Substitutions in a nanobody designed against a DUF7793 domain-containing protein

The starting design is a 116-residue nanobody (VHH) modelled against a helical surface of a DUF7793 domain-containing protein from a Flavobacteriales bacterium. All structures and effects on binding described here are computational predictions, not measurements.

Target sequence: MTTELREIKTSAAILTRIRPGFLEAHYIGGAVLNTTTLAEVQKARRAVMGNAPYSLLSFIPEDVDYAMSAMNVDHLATDREEGALQAIAVVAHANMMEMILKLYFSNHPQLERIKVTPSEKEAREWLEEQMEELGQTGN

Starting design: EVQLVESGGGLVQPGRSLTLSCAASGFTVSDYIMGWYRQAPGKQRELVAAIYDGSIVYADSVKGRFTISRDNAKNSIYLQMNSLRPEDTALYYCAALEYDATKAYWGQGTQVTVSS

Co-folded model of the target and the binder:
């Protein structure tokens, strides 16, 4: 059932299982990342990936805003604690968003494998290296 | 060795002001994302304000009342806290994050208590 579901759209993001163990999240221009929208995204990640371990690539365009109230909630805690989320790369095009995300990750318990960068190329190459080390390559 | 030392906390009445200071050693503050966090009893630590390069962010709850600043000559950051409220009561931490890293260095904290 959940393995048949490859894509979910929330108010803030479109989540697509690219392959087993690899999820992309493309945030929608004009969205606001707050506790409600990020909780919707978390629920969607679980619906698409089921109970399988995975790596996540997120894209946050310049015109997405971050409500600072969301900074203080660990939106990845359940996924990380259950061992589902293994590595994350975030492509953050705006300098302010990149700064906010780095502050977010520094304030919450982290995966060992985290990358925040404005460069999609850097993010994809780094995450592929992580997935090779984790054994999450193209099945 | 990286060290961060906060000072300036204390007990104040609602509506009053305090200035917190954070003196850094072992690195140059202008090369790092510098921030103030706070943790009230029974709550998670939350970001209050941060500064890097030309960018500053504030938590919604303090915007317009608190001001973060950096003095490169003293290798320090400050938090000017105006119009203090009881809900600002917390242990305030200075934090430093190297720009291309996601790990932070933390100070020991300075207590701010806002009470009549």
């Amino acid at each position: 059932m959940t393995t048949e579901l490859r894509e979910i759209k929330t108010s803030a993001a479109i989540l697509t299982r690219i392959r087993p163990g690899f999820l992309e999240a493309h945030y929608i221009g004009g969205a606001v990342l707050n506790t409600t929208t990020l909780a919707e995204v978390q629920k969607a990640r679980r619906a698409v990936m089921g109970n399988a371990p995975y790596s996540l690539l997120s894209f946050i365009p310049e015109d997405v805003d971050y409500a600072m109230s969301a900074m203080n909630v660990d939106h990845l805690a359940t996924d990380r604690e259950e061992g589902a989320l293994q590595a994350i790369a975030v492509v953050a095009h705006a300098n302010m968003m990149e700064m906010i995300l780095k502050l977010y990750f520094s304030n919450h318990p982290q995966l060992e494998r985290i990358k925040v960068t404005p460069s999609e190329k850097e993010a994809r190459e780094w995450l592929e290296e992580q997935m090779e080390e984790l054994g999450q390559t193209g099945n | 060795e990286v060290q961060l030392v906060e000072s300036g906390g204390g007990l104040v009445q609602p509506g009053r002001s305090l200035t917190l200071s954070c003196a850094a050693s072992g690195f140059t503050v202008s090369d790092y994302i510098m921030g103030w966090y706070r943790q009230a009893p029974g709550k998670q630590r939350e970001l209050v304000a941060a500064i890097y390069d030309g960018s500053i962010v504030y938590a919604d709850s303090v915007k317009g009342r608190f001001t973060i600043s950096r003095d490169n000559a003293k290798n320090s950051i400050y938090l000017q806290m105006n119009s203090l409220r009881p809900e600002d009561t917390a242990l305030y931490y200075c934090a430093a994050l190297e720009y291309d890293a996601t790990k932070a260095y933390w100070g020991q904290g300075t207590q701010v208590t806002v009470s009549s």

Residues are numbered sequentially along each chain, not by an antibody scheme. The binder's CDR1 and CDR2 cover a hydrophobic patch: Ile33 lies against target Met99, Lys102 and Leu103, Ala50 against Leu103, Tyr52 against Met99, Ser55 against Met96, and Val57 against Met96 and Ile100. In CDR3, Leu97, Tyr99 and Thr102 follow a more polar strip that includes target Glu98, Lys102 and Ser106. From the framework, Tyr37 and Arg45 reach target Asn107, Glu46 meets Asn72, and Leu47 rests on Met71 and Leu103. Each step makes substitutions in the template, meaning the best design so far.

The first step is L97K in CDR3, and the variant's predicted binding is severely impaired. Leu97 rests against target Lys102 and Ser106, whereas with lysine the binder cannot be placed reliably. A positive charge beside target Lys102 is a plausible cause.

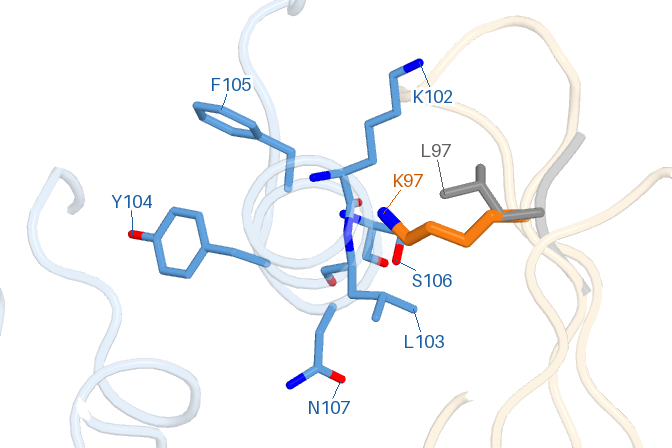
L97K laid onto the earlier design's pose near target Lys102, Leu103 and Ser106, with the old side chain gray, the new one orange and target residues blue. Dashes in these pictures mark polar contacts in a single prediction; some don't hold up in repeat predictions, and the text doesn't count them.

The prediction for S55W with Y99L is strongly unfavorable to binding. In the template, Ser55 touches target Met96, while Tyr99 lies against Glu98, hydrogen-bonds to it, and bonds to Lys102 through its backbone. The variant has no well-defined binding position. Leucine lacks the tyrosine hydroxyl and tryptophan may crowd target Met96, but the two effects cannot be separated.

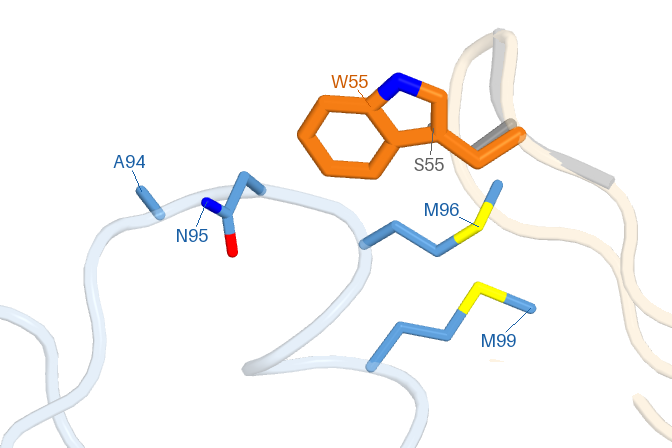
S55W beside target Asn95, Met96 and Met99.

Were the binder to take on Y52I in CDR2, the expected result would be a large loss of binding. Tyr52 lies against target Met99, and with isoleucine the modelled complex becomes uncertain. Methionine pairs well with aromatic rings, and a shorter, branched side chain probably cannot offer the same surface.

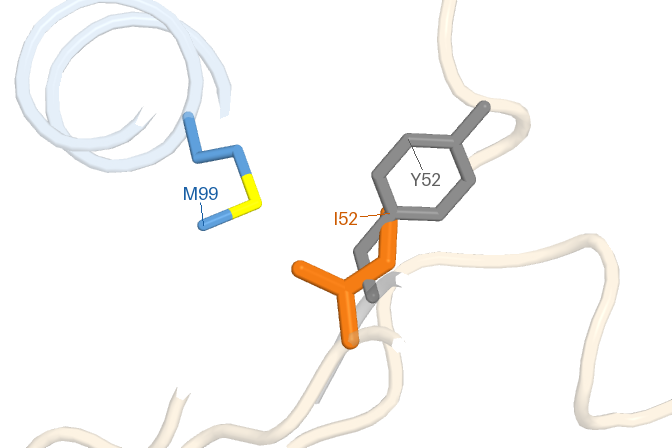
Y52I beside target Met99.

With A59W, the binder is expected to bind less tightly. Ala59 in CDR2 only grazes target Met68, and the tryptophan variant yields no dependable arrangement of the two proteins. A light contact need not mean spare room, and the indole ring may simply be too large here.

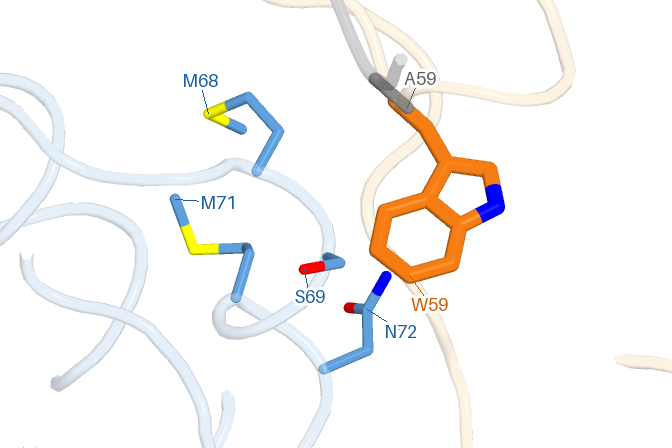
A59W near target Met68, Met71 and Asn72.

For the A50Y variant, predicted affinity falls sharply relative to the template. The methyl group of Ala50 in CDR2 sits against target Leu103, and with tyrosine there is no convincing fit. A ring in the space of a methyl group would likely hold the two surfaces apart.

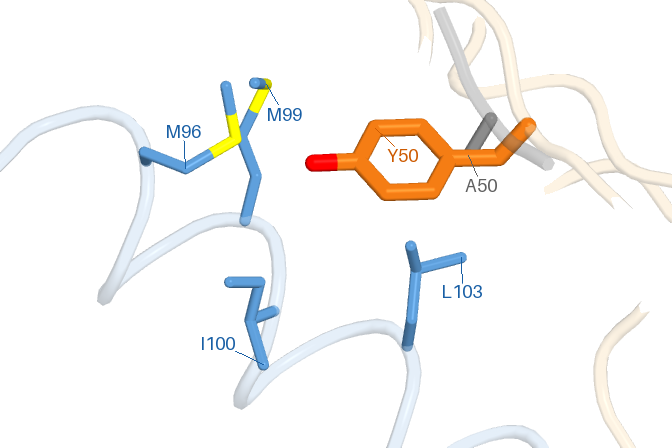
A50Y among target Met96, Met99, Ile100 and Leu103.

In computed binding, the L97D variant is impaired. Leucine's contacts with target Lys102 and Ser106 again give way to an unresolved complex, although aspartate could in principle pair with that lysine. Since both charges do poorly at binder position 97, the cost of partly burying a charge is a better inference than repulsion alone.

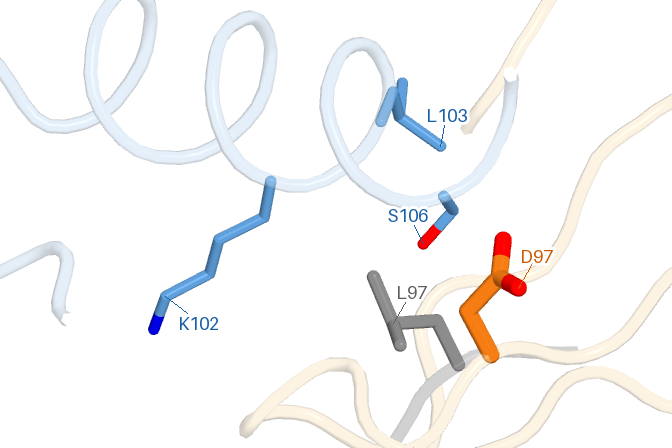
L97D near target Lys102, Leu103 and Ser106.

For I56T with K103S, the predicted effect on binding is probably unfavorable. Binder position 56 in CDR2 only brushes target Met96 with either side chain, and position 103 in CDR3 has no lasting contact before or after. The binder's Ser55 loses its contact with target Met96, but the contacts otherwise explain little.

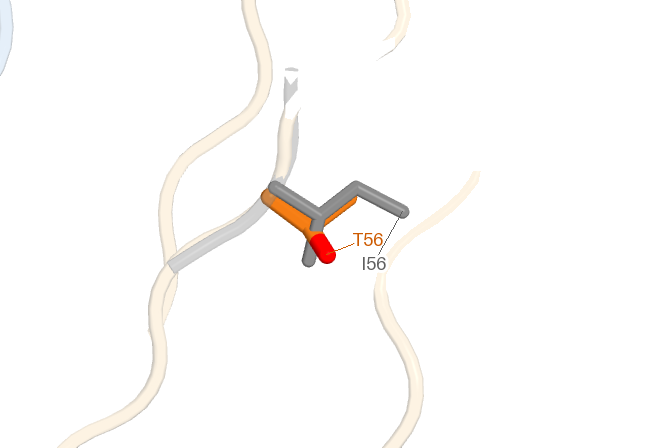
I56T, with no target residue close enough to be drawn.

Were the binder to carry T102R, much of its predicted binding would be lost. Thr102 in CDR3 lies against target Phe105, and its backbone hydrogen-bonds to Gln110. With arginine the binder finds no clear seat, perhaps because the long, charged side chain cannot fit where the compact threonine does.

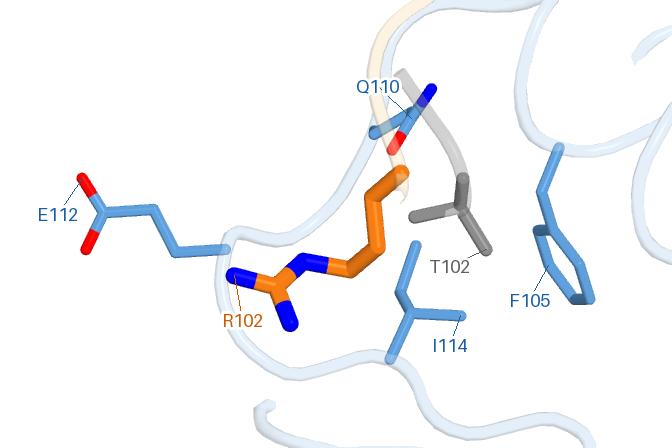
T102R near target Phe105, Gln110, Glu112 and Ile114.

With D53G and S55N together in CDR2, the binder is expected to bind less tightly. Position 53 makes no stable target contact in either form, and Asn55 touches target Met96 as serine does. Binder Tyr99 even adds packing against target Lys102, so the contacts do not account for the decline. Glycine may loosen the loop, but neither substitution is tested alone.

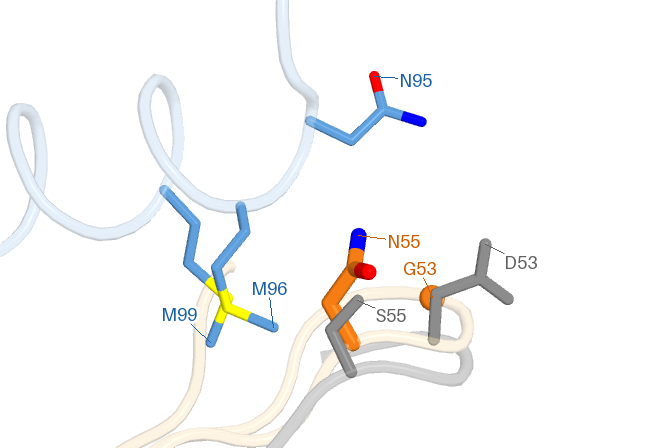
S55N and D53G with target Asn95, Met96 and Met99.

For the L97T variant, predicted affinity rises above that of the template. Where leucine lies against target Lys102 and Ser106, threonine keeps the Ser106 contact and adds a hydrogen bond to it. Elsewhere, binder Ser55 slips off target Met96. A small, neutral hydroxyl side chain seems to suit this polar spot without the cost of a charge. L97T is carried into the template.

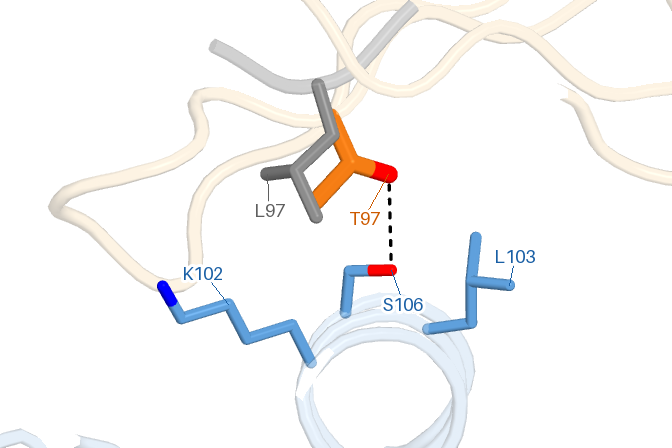
L97T near target Lys102, Leu103 and Ser106.

Modelled binding of the A104D variant is impaired. Ala104 in CDR3 only skims target Ser106, and aspartate comes near Ser106 and Asn107 without engaging either. Binder Tyr37 gains a hydrogen bond to target Asn107 as Arg45 loses one. Binder Val57 gains packing on target Met99, while Glu46 and Ala50 lose theirs on Asn72 and Leu103, respectively. The carboxylate may unsettle the interface because it finds no partner.

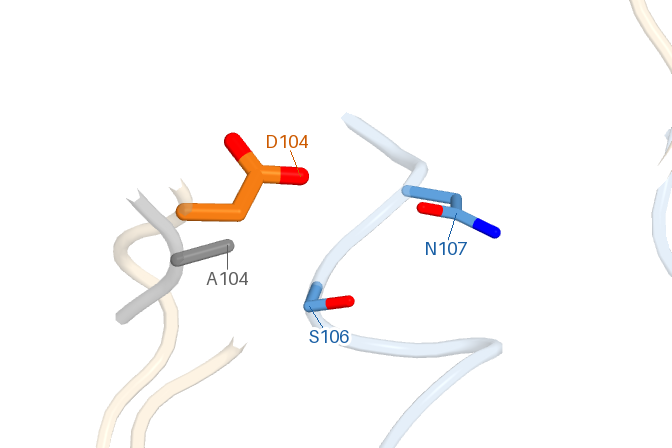
A104D beside target Ser106 and Asn107.

The prediction for I51R shows essentially no effect on binding. Isoleucine and arginine at this CDR2 position both make only glancing contact with target Met99, which suggests the side chain contributes little to the interface. Binder Ser55 regains target Met96, and Glu46 loses its packing against Asn72. The template keeps Ile51.

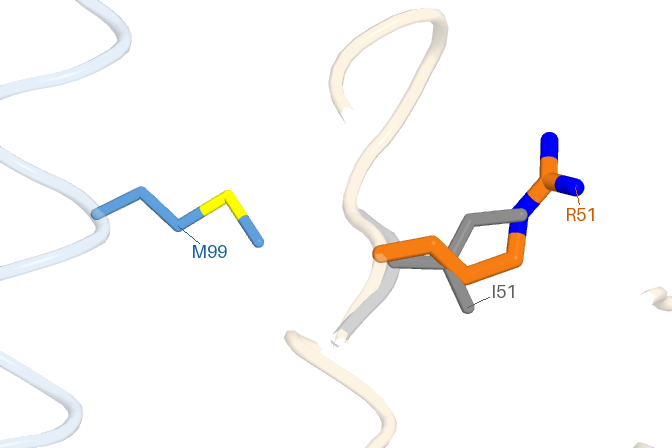
I51R near target Met99.

Were the binder to take on A50F and A104S, the expected result would be a large loss of binding. Ala50 sits on target Leu103 and Ala104 hardly reaches Ser106, while the variant has no trustworthy placement. The resemblance to A50Y makes the ring at position 50 the likelier cause, though this step does not isolate it.

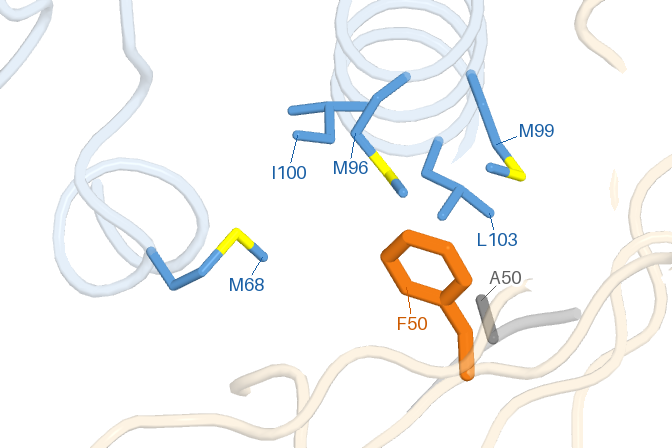
A50F among target Met68, Met99, Ile100 and Leu103.

With A104K, the binder is expected to bind more tightly. In place of alanine's faint contact, lysine lies along target Ser106 and hydrogen-bonds to both Ser106 and Asn107. In exchange, binder Arg45 loses a hydrogen bond to target Asn107, Thr97 its bond to Ser106, and Glu46 its packing on Asn72. Lysine's reach and ability to donate hydrogen bonds, both lacking in aspartate, probably explain the gain. A104K joins L97T in the template.

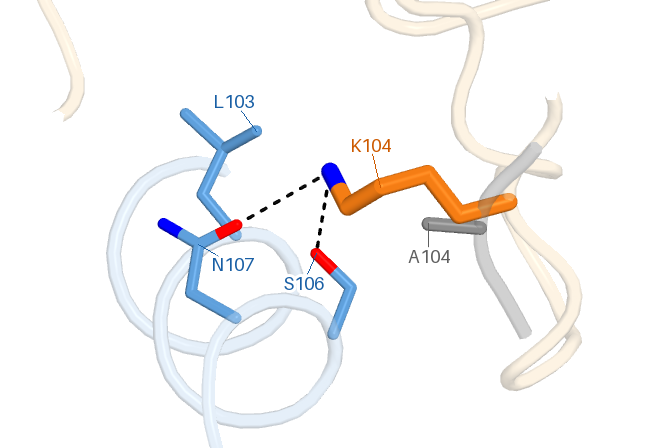
A104K near target Leu103, Ser106 and Asn107.

For the Y99D variant, predicted affinity stays about level. Tyr99 hydrogen-bonds to target Glu98 and lies against Glu98 and Lys102. Aspartate gives up these contacts, keeps the backbone bond to target Lys102 and forms a salt bridge with it. The trade appears roughly even, and the template keeps Tyr99.

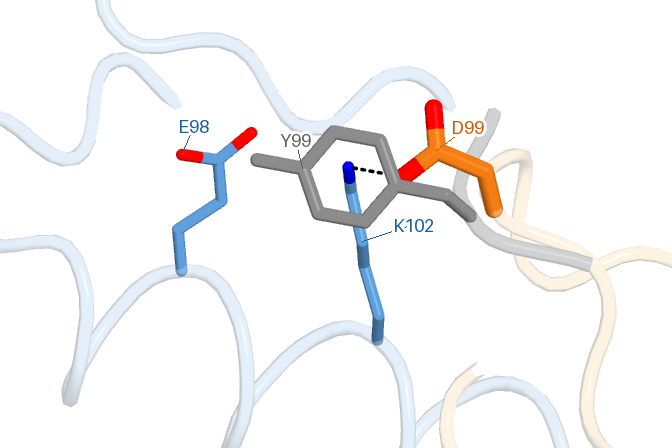
Y99D beside target Glu98 and Lys102.

In predicted binding, the variant with S55D and A101S is improved. Asp55 touches target Met96 just as serine does in the current template, and position 101 in CDR3 holds no consistent contact as alanine or serine. The contacts do not explain the gain, and neither substitution can be credited alone. Both enter the template.

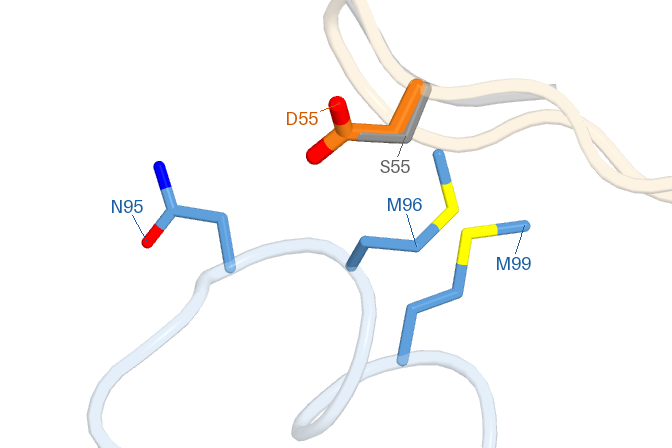
S55D beside target Asn95, Met96 and Met99.

For I33H with K104S, the computed effect on binding is strongly unfavorable. Ile33 in CDR1 spans target Met99 and Leu103, but histidine keeps only Met99. Ser104 retains a hydrogen bond to target Ser106 but loses lysine's bond to Asn107 and its packing on both. Binder Tyr37 also loses its bond to target Asn107, and Tyr99 its bond to Glu98 and packing on Lys102, while binder Arg45 and Glu46 gain bonds to Asn107 and Asn72, respectively. A polar ring on the hydrophobic patch and a shorter reach at position 104 could both contribute. Neither is kept.

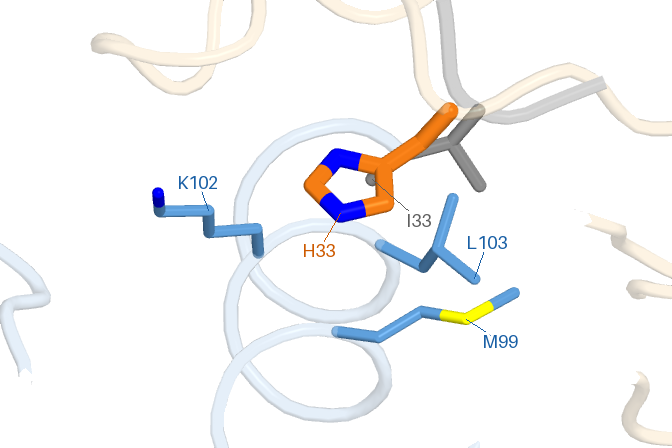
I33H near target Met99, Lys102 and Leu103.

The best design overall carries S55D, L97T, A101S and A104K. Its interface is modelled with confidence, and it is predicted to bind far better than the starting design.

Final design: EVQLVESGGGLVQPGRSLTLSCAASGFTVSDYIMGWYRQAPGKQRELVAAIYDGDIVYADSVKGRFTISRDNAKNSIYLQMNSLRPEDTALYYCAATEYDSTKKYWGQGTQVTVSS

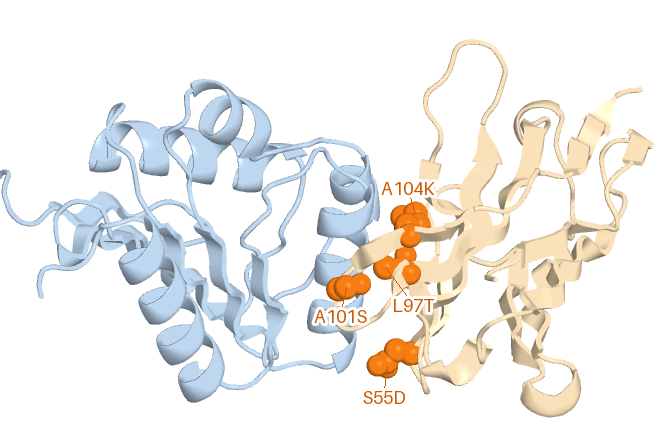
The final complex, with the target pale blue, the binder pale orange and the side chains that differ from the start as orange spheres.

For this target, the predictions favor a close, mostly nonpolar fit over its methionine-rich patch. Binder Ile33 covers target Met99 and Leu103, the ring of Tyr52 meets Met99, Val57 lies on Met68, Met96 and Ile100, and Leu47 rests on Met71. Binder positions 50 and 59 do best left as alanine. Aspartate at binder position 55 is favored together with serine at 101, for reasons that remain unclear.

Along the polar strip, the predictions favor a small, neutral side chain such as threonine at binder position 97, and a long hydrogen-bond donor such as lysine at 104 to reach target Ser106 and Asn107. Binder Tyr37 also bonds to target Asn107, and the compact Thr102 lies against Lys102 and Ser106. Binder position 99 can use either tyrosine to engage target Glu98 and Lys102 or aspartate to pair with Lys102. The changes to avoid in the binder are large aromatic rings at 50 and 59, a charge of either sign at 97, isoleucine in place of the ring at 52, arginine at 102 and aspartate at 104.